# Antibody variants against an acidic patch of YedF

The binder covers a patch of helix, loop and strand on the sulfurtransferase-like selenium metabolism protein YedF from Proteinivoraceae. Acidic side chains lie there beside hydrophobic ones and exposed backbone. The binder is an antibody Fv, numbered sequentially along each chain rather than by an antibody convention.

Target sequence: MKTIDNSNLACPQPVINTKKAIEQGLPVISIVDNEIAKENVLKLCNKMGVEAKVDIKSSKFEIFISGVRGIVDHKVSDLEGVYLITSKVMGKGDDKLGEALMKAFIYTLSQREQAPRKIMLLNSGVFLAAENSQVISQLEEMKGKGTDITSCGTCLDFYQLEDKLAVGSVTNMYDIVENLATEKVITI

Starting design: VH: QVQLVQSGAEVKKPGSSVKVSCKASGYVFTNFAISWVRQAPGQGLEYLGYIDVKDGSTNYNEKFKGRVTITADKSTSTAYMELSSLRSEDTAVYYCARSLPDYFLGPSLKVWGQGTMVTVSS VL: DVVMTQSPLSLPVTLGQPASISCRSSQSLLNEFGWTGLNWFQQRPGQSPRRLITKVSTRDSGVPDRFSGSGSGTDFTLKISRVEAEDVGVYYCMQNLHWPPTFGQGTKLEIK

In silico complex, binder last:
């Protein structure tokens, strides 16, 4: 039995370490020191089809991971699709055309019956959620339907947009990689 | 406009505790980390620790671990720093500062509160 | 902890003349991804610190272009091309690559 201490580690490191330990063999104890890390490890376990039990000791969460279980996630969502948008322009070529295509894409996406489950904005894609973006109203509409809209914090800082984010929340590379590793992500 | 407004000056006796508040406004509180930094009179700046407001995780400068506690209340958009077992050497201006989370580097401390003078004397 | 050493600690400057402040770290501030965690702050008398520069040379919005940063590895410089009266205060470098973040001792800039 292997015990992994993930205390004081930022997301996604606790999930990465726990996944590696599970792949090396069960049972595994994963120790995390915050609620978000606990929930992320539990999500990992559910996706991998392994049983997990949480015990709270000394202000930490001890997650005991054992055996494979044959369950399917039956939770149904009225939201569909996880998107990574990597640029303020859609496609490689003329930037004026690319900007028009991105506006059309976001508008069309906002008009679908099922709104996206998640939109992750990366690199210059973070401009789409920033002040003066021409697609703010479409993004706000999707957020109102339950879409989780996130922008890369490092990218916001690079483009000096820290105080100009108009829609959604901030994410980081750890969260983006976790989604890419665990979800079917459509990259634009 | 983005602001961090801190609680007023405090005078404390050695051995007691102080809790300084930092009220955030003009932005989405959960998108940022709040750091605490202090400055003794006539001295430089010393980093205490931070809280990631989104998930509540904290990290402390080991020099202060065991005496400092940083918390956040999402419902009031307020961060707190509590320092216990006060000594005269803890006399300083205490600042909160906001940082955008970043993958490559640690806190960069763009937005600062006005500071809170904490005086520890008999 | 990474030690940040500033030089000079006191810097009297004639109005309109350039100023230069050195900052040296006890460890490299370059990470494996090519980013350097060196930042500059200004603290005017009686005020909170104000961030001027991040990542060695990237000026914050609203910071005059007479402020510039340079350097690499362990040696860094903040330059003011023409000092103005409003530049009086204490300047700090800070590293944010290694835990915990640490500051230099400060350089007090005064008009002589």

All structures and binding effects here are computed, and none is measured.

## 1. Heavy-chain Asn31→Val, Phe32→Arg and Arg98→Asn

If these swaps enter the starting design, binding is predicted to weaken greatly. In the starting heavy chain, CDR-H1 Asn31 hydrogen-bonds to the backbone of target Val170, Phe32 rests against target Glu162, and CDR-H3 Arg98 forms salt bridges with target Glu162 and Asp163.

The mutant cannot be placed reliably. Valine lacks a polar side chain and asparagine lacks arginine's charge, but the loss cannot be assigned to one swap. The start remains the running best.

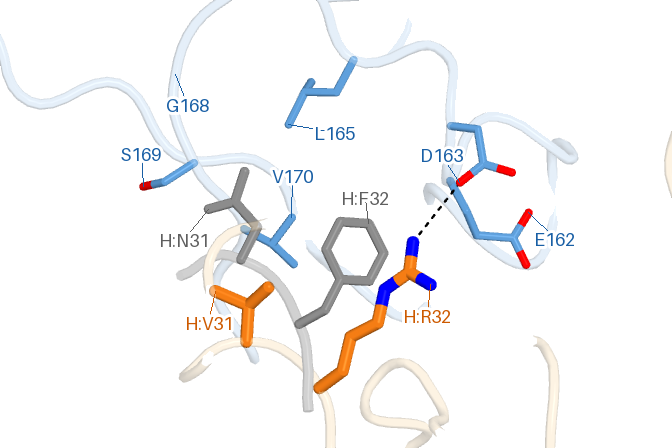
Heavy-chain Asn31→Val and Phe32→Arg near target Glu162, Ser169 and Val170, with old side chains gray, new ones orange and target residues blue. Dashes in these pictures mark polar contacts in a single prediction; the text goes by what most predictions agree on, which may be fewer bonds.

## 2. Heavy-chain Asp55→Tyr, Ser57→Arg and Tyr103→Arg

These swaps are predicted to leave complex formation about unchanged. In CDR-H2, Tyr55 gains contact with target Ile36, while Arg57 finds no lasting partner. In CDR-H3, Arg103 keeps target Tyr174 and reaches Asn172, but gives up Met173 and a backbone hydrogen bond to Thr154. Heavy-chain Asp102 also lets go of that threonine. Gains and losses may cancel, and the swaps are not kept.

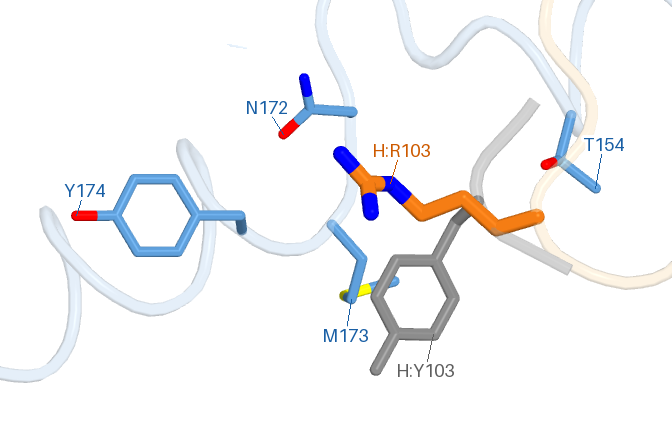
Heavy-chain Tyr103→Arg beside target Thr154, Asn172, Met173 and Tyr174.

## 3. Heavy-chain Asp102→Ile

With this swap, the modelled hold on the target is tighter. Asp102 in CDR-H3 hydrogen-bonds to target Thr154, whereas isoleucine gives up that bond and lies against both Thr154 and Asp157. The pose shifts, moving light-chain Trp35 from target Phe158 to Thr154.

Removing a negative charge near target Asp157 plausibly outweighs the lost bond. This mutant becomes the running best.

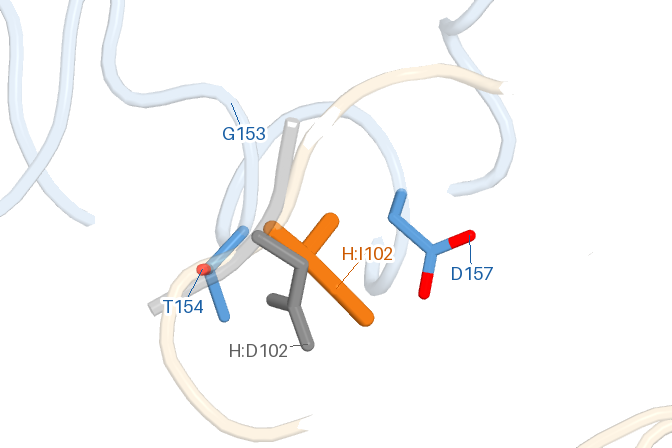
Heavy-chain Asp102→Ile beside target Gly153, Thr154 and Asp157.

## 4. Heavy-chain Asn31→Ile and Phe104→Arg, light-chain Arg59→Met

The computed verdict on this mutant is a large loss. In the running best, heavy-chain Asn31 bonds to the backbone of target Val170, heavy-chain Phe104 covers target Thr154, and the light-chain Arg59 backbone bonds to target Gln160. No dependable pose emerges for the mutant, so the cause stays unresolved and the swaps are dropped.

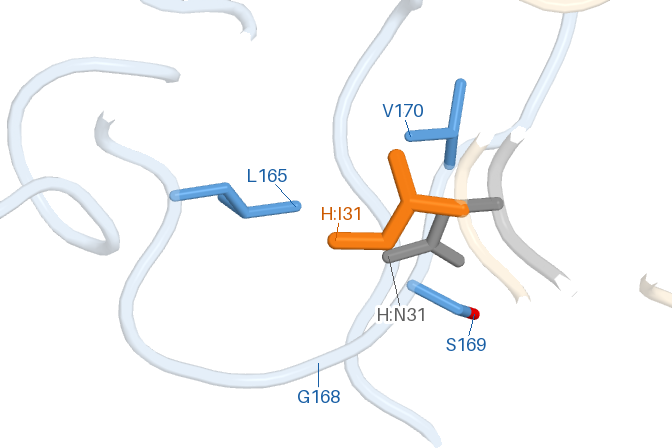
Heavy-chain Asn31→Ile near target Leu165, Gly168, Ser169 and Val170.

## 5. Heavy-chain Arg98→Lys

Think of this swap as a large downgrade to predicted binding. Arginine pairs with target Glu162 and Asp163, while lysine here pairs only with Asp163. The charge is the same, which suggests that arginine's broad guanidinium group suits these neighbouring carboxylates better than a compact amine. Arg98 stays.

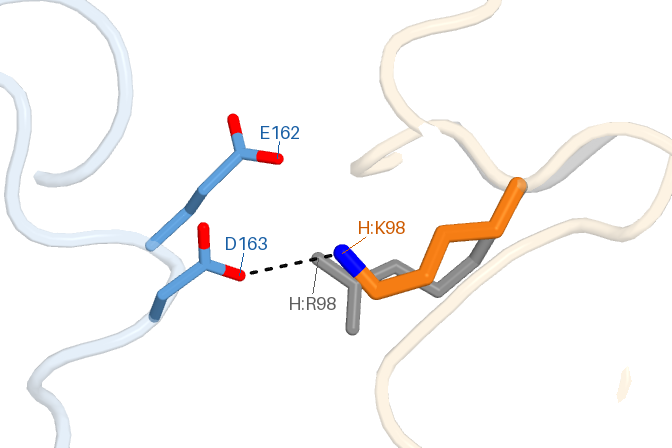
Heavy-chain Arg98→Lys with target Glu162 and Asp163, the old binder superimposed on the new pose.

## 6. Heavy-chain Asn31→Ser, Ser99→Gly and Phe104→Leu

If these swaps are introduced, binding is expected to weaken sharply. Ser31 preserves asparagine's contacts, and Gly99, like serine, only grazes target Glu162. Leu104 loses phenylalanine's contact with target Thr154.

The binder shifts. Light-chain Arg51 gains a salt bridge to target Glu162, while heavy-chain Lys54 loses its bond to the backbone of target Val170. Lost aromatic packing or a more flexible CDR-H3 could be responsible, though neither is isolated. The running best stands.

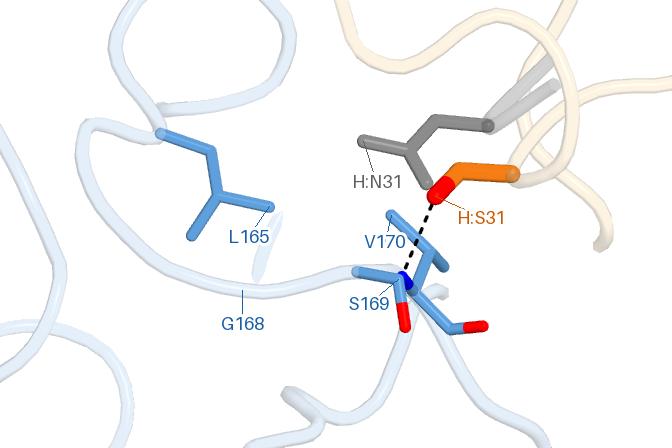
Heavy-chain Asn31→Ser near target Gly168, Ser169 and Val170.

## 7. Heavy-chain Leu100→Tyr and Pro101→Asn, light-chain Trp35→Thr

In the prediction, this set strongly disfavors complex formation. Heavy-chain Leu100 normally nestles among target Gly153, Leu156, Asp157, Glu162 and Val170. Neighbouring Pro101 skims the surface, and light-chain Trp35 meets target Thr154. Tyrosine may crowd the leucine's site, but the mutant's placement is too uncertain to tell. Nothing carries forward.

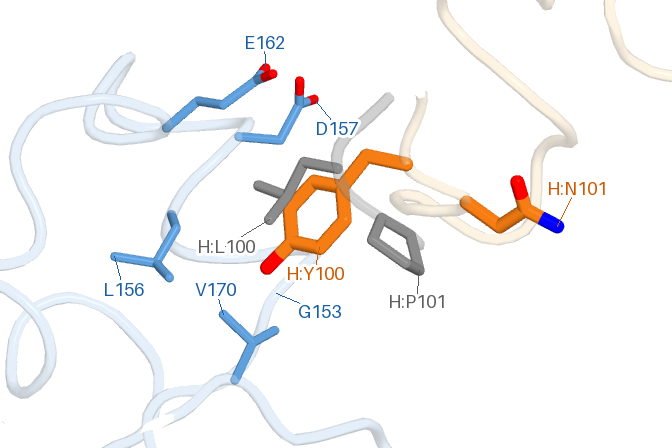
Heavy-chain Leu100→Tyr and Pro101→Asn, overlaid on the earlier pose, near target Gly153, Leu156, Asp157, Glu162 and Val170.

## 8. Heavy-chain Phe104→Trp, light-chain Trp35→Val and Lys55→Phe

After this change, the predicted hold is much looser. Beforehand, heavy-chain Phe104 and light-chain Trp35 both touch target Thr154, and light-chain Lys55 in CDR-L2 pairs with target Asp157. Phenylalanine cannot supply that salt bridge, although without a trustworthy pose this is only one possible cause. The mutant is set aside.

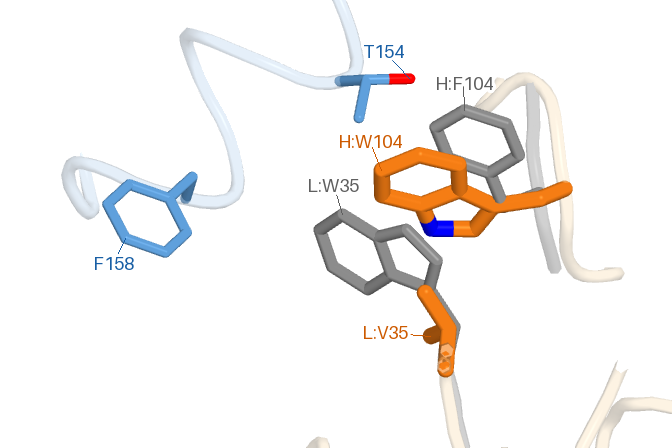
Heavy-chain Phe104→Trp and light-chain Trp35→Val, overlaid on the earlier pose, near target Thr154 and Phe158.

## 9. Heavy-chain Ile102→Ser, Tyr103→Asp and Lys110→Ser

The computed verdict on these CDR-H3 swaps is a gain. Ser102 retains little of isoleucine's packing. Asp103 keeps tyrosine's backbone bond to target Thr154 and adds hydrogen bonds to that threonine and to the backbone of target Met173. Ser110 trades lysine's salt bridge with target Asp163 for a hydrogen bond to Glu162.

As the pose adjusts, light-chain Arg51 pairs with target Glu162 and light-chain Trp35 returns to target Phe158. Short polar side chains may fit this surface more closely, but the credit belongs to the set. This mutant becomes the running best.

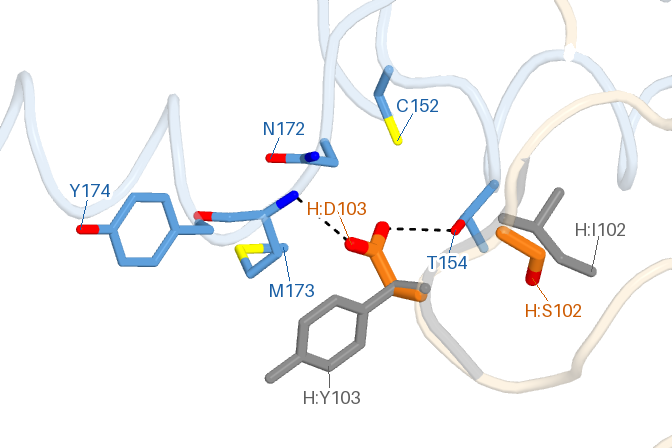
Heavy-chain Tyr103→Asp and Ile102→Ser near target Thr154, Asn172 and Met173, the old binder superimposed on the new pose.

## 10. Heavy-chain Arg98→His, Leu100→Phe and Phe104→Trp

This combination amounts to a steep downgrade in modelled binding. It replaces the arginine that pairs with target Glu162 and Asp163, the leucine against target Leu156 and Val170, and the ring on target Thr154. Histidine is shorter and mostly neutral, and the other swaps add bulk. Any could matter, since no reliable pose results. None is kept.

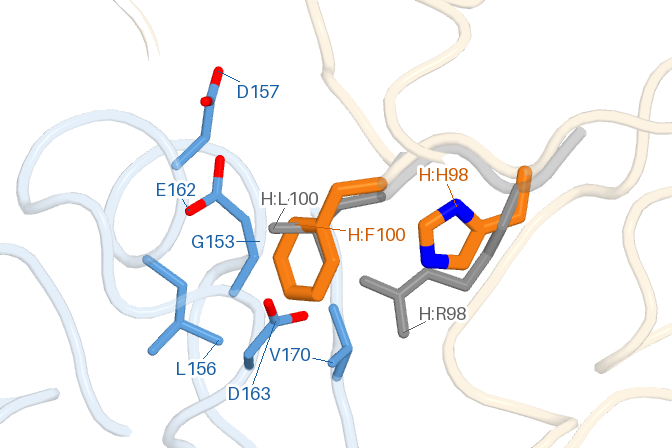
Heavy-chain Leu100→Phe and Arg98→His near target Leu156, Glu162, Asp163 and Val170.

## 11. Heavy-chain Val28→Thr, Pro101→Leu and Ser102→Thr

If these swaps are made, binding is predicted to improve. Position 28 in CDR-H1 has no lasting target contact either way, and Leu101 brushes target Gly153 and Thr154 as proline does. Thr102 sits against target Thr154 and Asp157, where serine hardly reaches, while heavy-chain Asp103 loses its packing against Thr154.

Threonine's extra methyl group may fill space without adding charge, though the other swaps could help by shaping the loops. All three enter the running best.

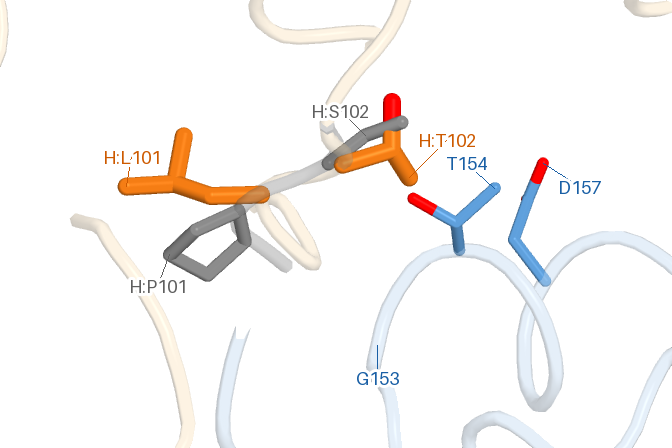
Heavy-chain Ser102→Thr and Pro101→Leu beside target Gly153, Thr154 and Asp157.

## 12. Heavy-chain Thr102→Tyr

This swap is expected to disfavor complex formation strongly. Tyrosine touches target Thr154 and Asp157 just as threonine does, but its surroundings rearrange. Among other changes, light-chain Trp35 moves from target Phe158 to Thr154, and heavy-chain Arg98 loses its packing against target Glu162.

The contacts do not readily explain so large a loss, though the ring may be too bulky here. Thr102 stays.

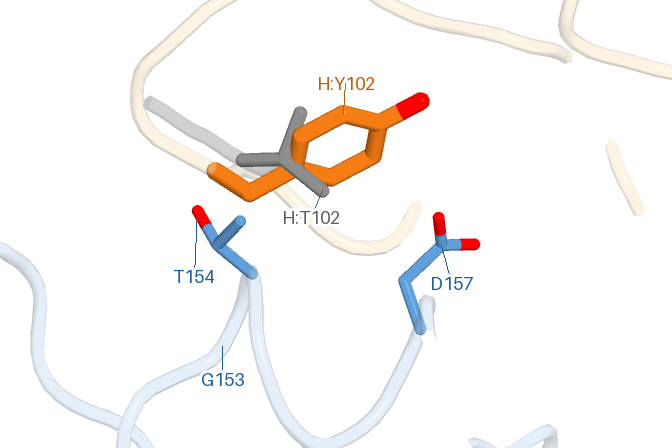
Heavy-chain Thr102→Tyr beside target Gly153, Thr154 and Asp157.

## 13. Heavy-chain Val53→Ala and Ser57→Asp, light-chain Pro101→Met

With these changes, the modelled hold is neither clearly tighter nor looser. These CDR-H2 and CDR-L3 positions make no persistent target contact before or after, which probably explains the tolerance. The running best is unchanged.

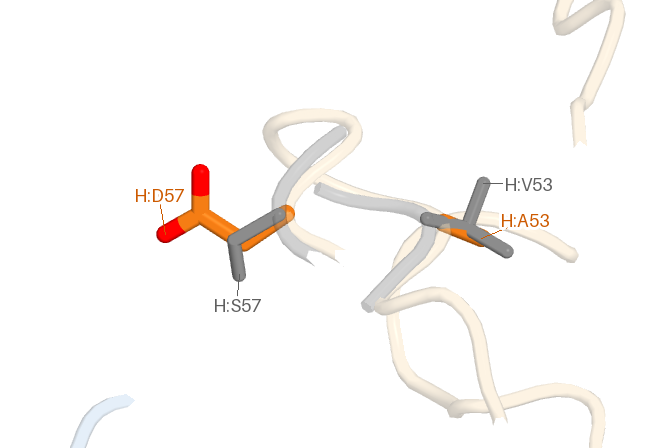
Heavy-chain Ser57→Asp and Val53→Ala, with no target residue near enough to draw.

## 14. Heavy-chain Arg98→Lys

On the current running best, the computed verdict for this swap is a loss. Unlike in mutant 5, lysine keeps salt bridges to both target Glu162 and Asp163, but it lacks arginine's packing against Glu162. The retained pairing may explain the milder penalty, and both mutants suggest that shape matters alongside charge. Arginine is retained.

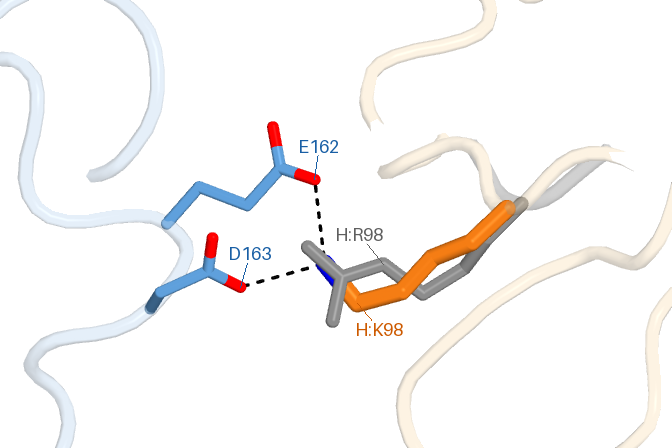
Heavy-chain Arg98→Lys with target Glu162 and Asp163.

## 15. Heavy-chain Leu100→Arg

Think of this swap as a major downgrade to predicted binding. Arginine touches target Gly153 and bonds to the Glu162 backbone, but gives up leucine's packing against target Leu156, Asp157, Glu162 and Val170. Heavy-chain Asn31 also loses target Ser169. Despite the nearby acids, this spot appears to prefer a compact hydrophobic side chain. Leu100 stays.

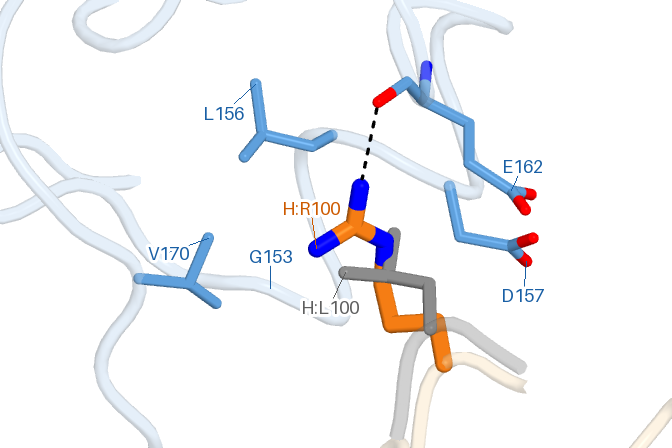
Heavy-chain Leu100→Arg near target Gly153, Leu156, Asp157, Glu162 and Val170.

## The overall best and what the predictions favor

Mutant 11 is the overall best, with predicted binding far better than the start. It carries heavy-chain Val28→Thr, Pro101→Leu, Asp102→Thr, Tyr103→Asp and Lys110→Ser.

Final design: VH: QVQLVQSGAEVKKPGSSVKVSCKASGYTFTNFAISWVRQAPGQGLEYLGYIDVKDGSTNYNEKFKGRVTITADKSTSTAYMELSSLRSEDTAVYYCARSLLTDFLGPSLSVWGQGTMVTVSS VL: DVVMTQSPLSLPVTLGQPASISCRSSQSLLNEFGWTGLNWFQQRPGQSPRRLITKVSTRDSGVPDRFSGSGSGTDFTLKISRVEAEDVGVYYCMQNLHWPPTFGQGTKLEIK

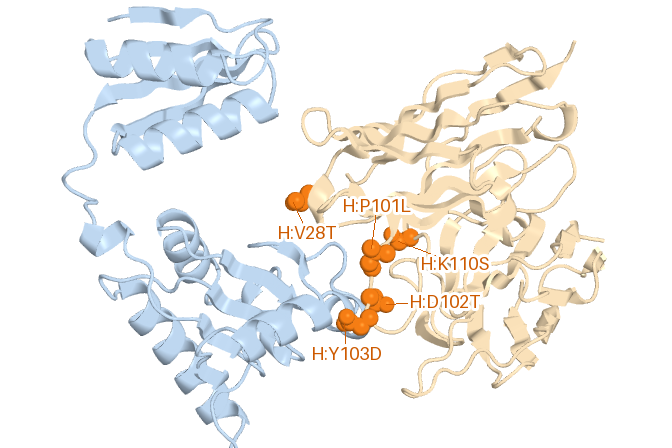
The whole final complex, with the target pale blue, the binder pale orange and side chains that differ from the start as orange spheres.

The predictions favor an interface centred on CDR-H3. Single swaps support heavy-chain arginine at 98, facing target Glu162 and Asp163, and leucine at 100, against target Leu156 and Val170. They also point to an uncharged side chain of modest size at heavy-chain 102. Short hydrogen-bonding residues at heavy-chain 103 and 110 are favored, though only as part of a group.

Around this core, heavy-chain Asn31 and Lys54 bond to the backbone of target Val170, and heavy-chain Phe104 covers target Thr154. Light-chain Trp35 meets target Phe158, while light-chain Arg51 and Lys55 pair with target Glu162 and Asp157, respectively. None of these is tested alone, so preserving them is the cautious choice.

In the heavy chain, the predictions argue against lysine at 98, arginine at 100, and aspartate or tyrosine at 102. Positive charge appears to suit this acidic patch where it can pair with a carboxylate without displacing hydrophobic packing.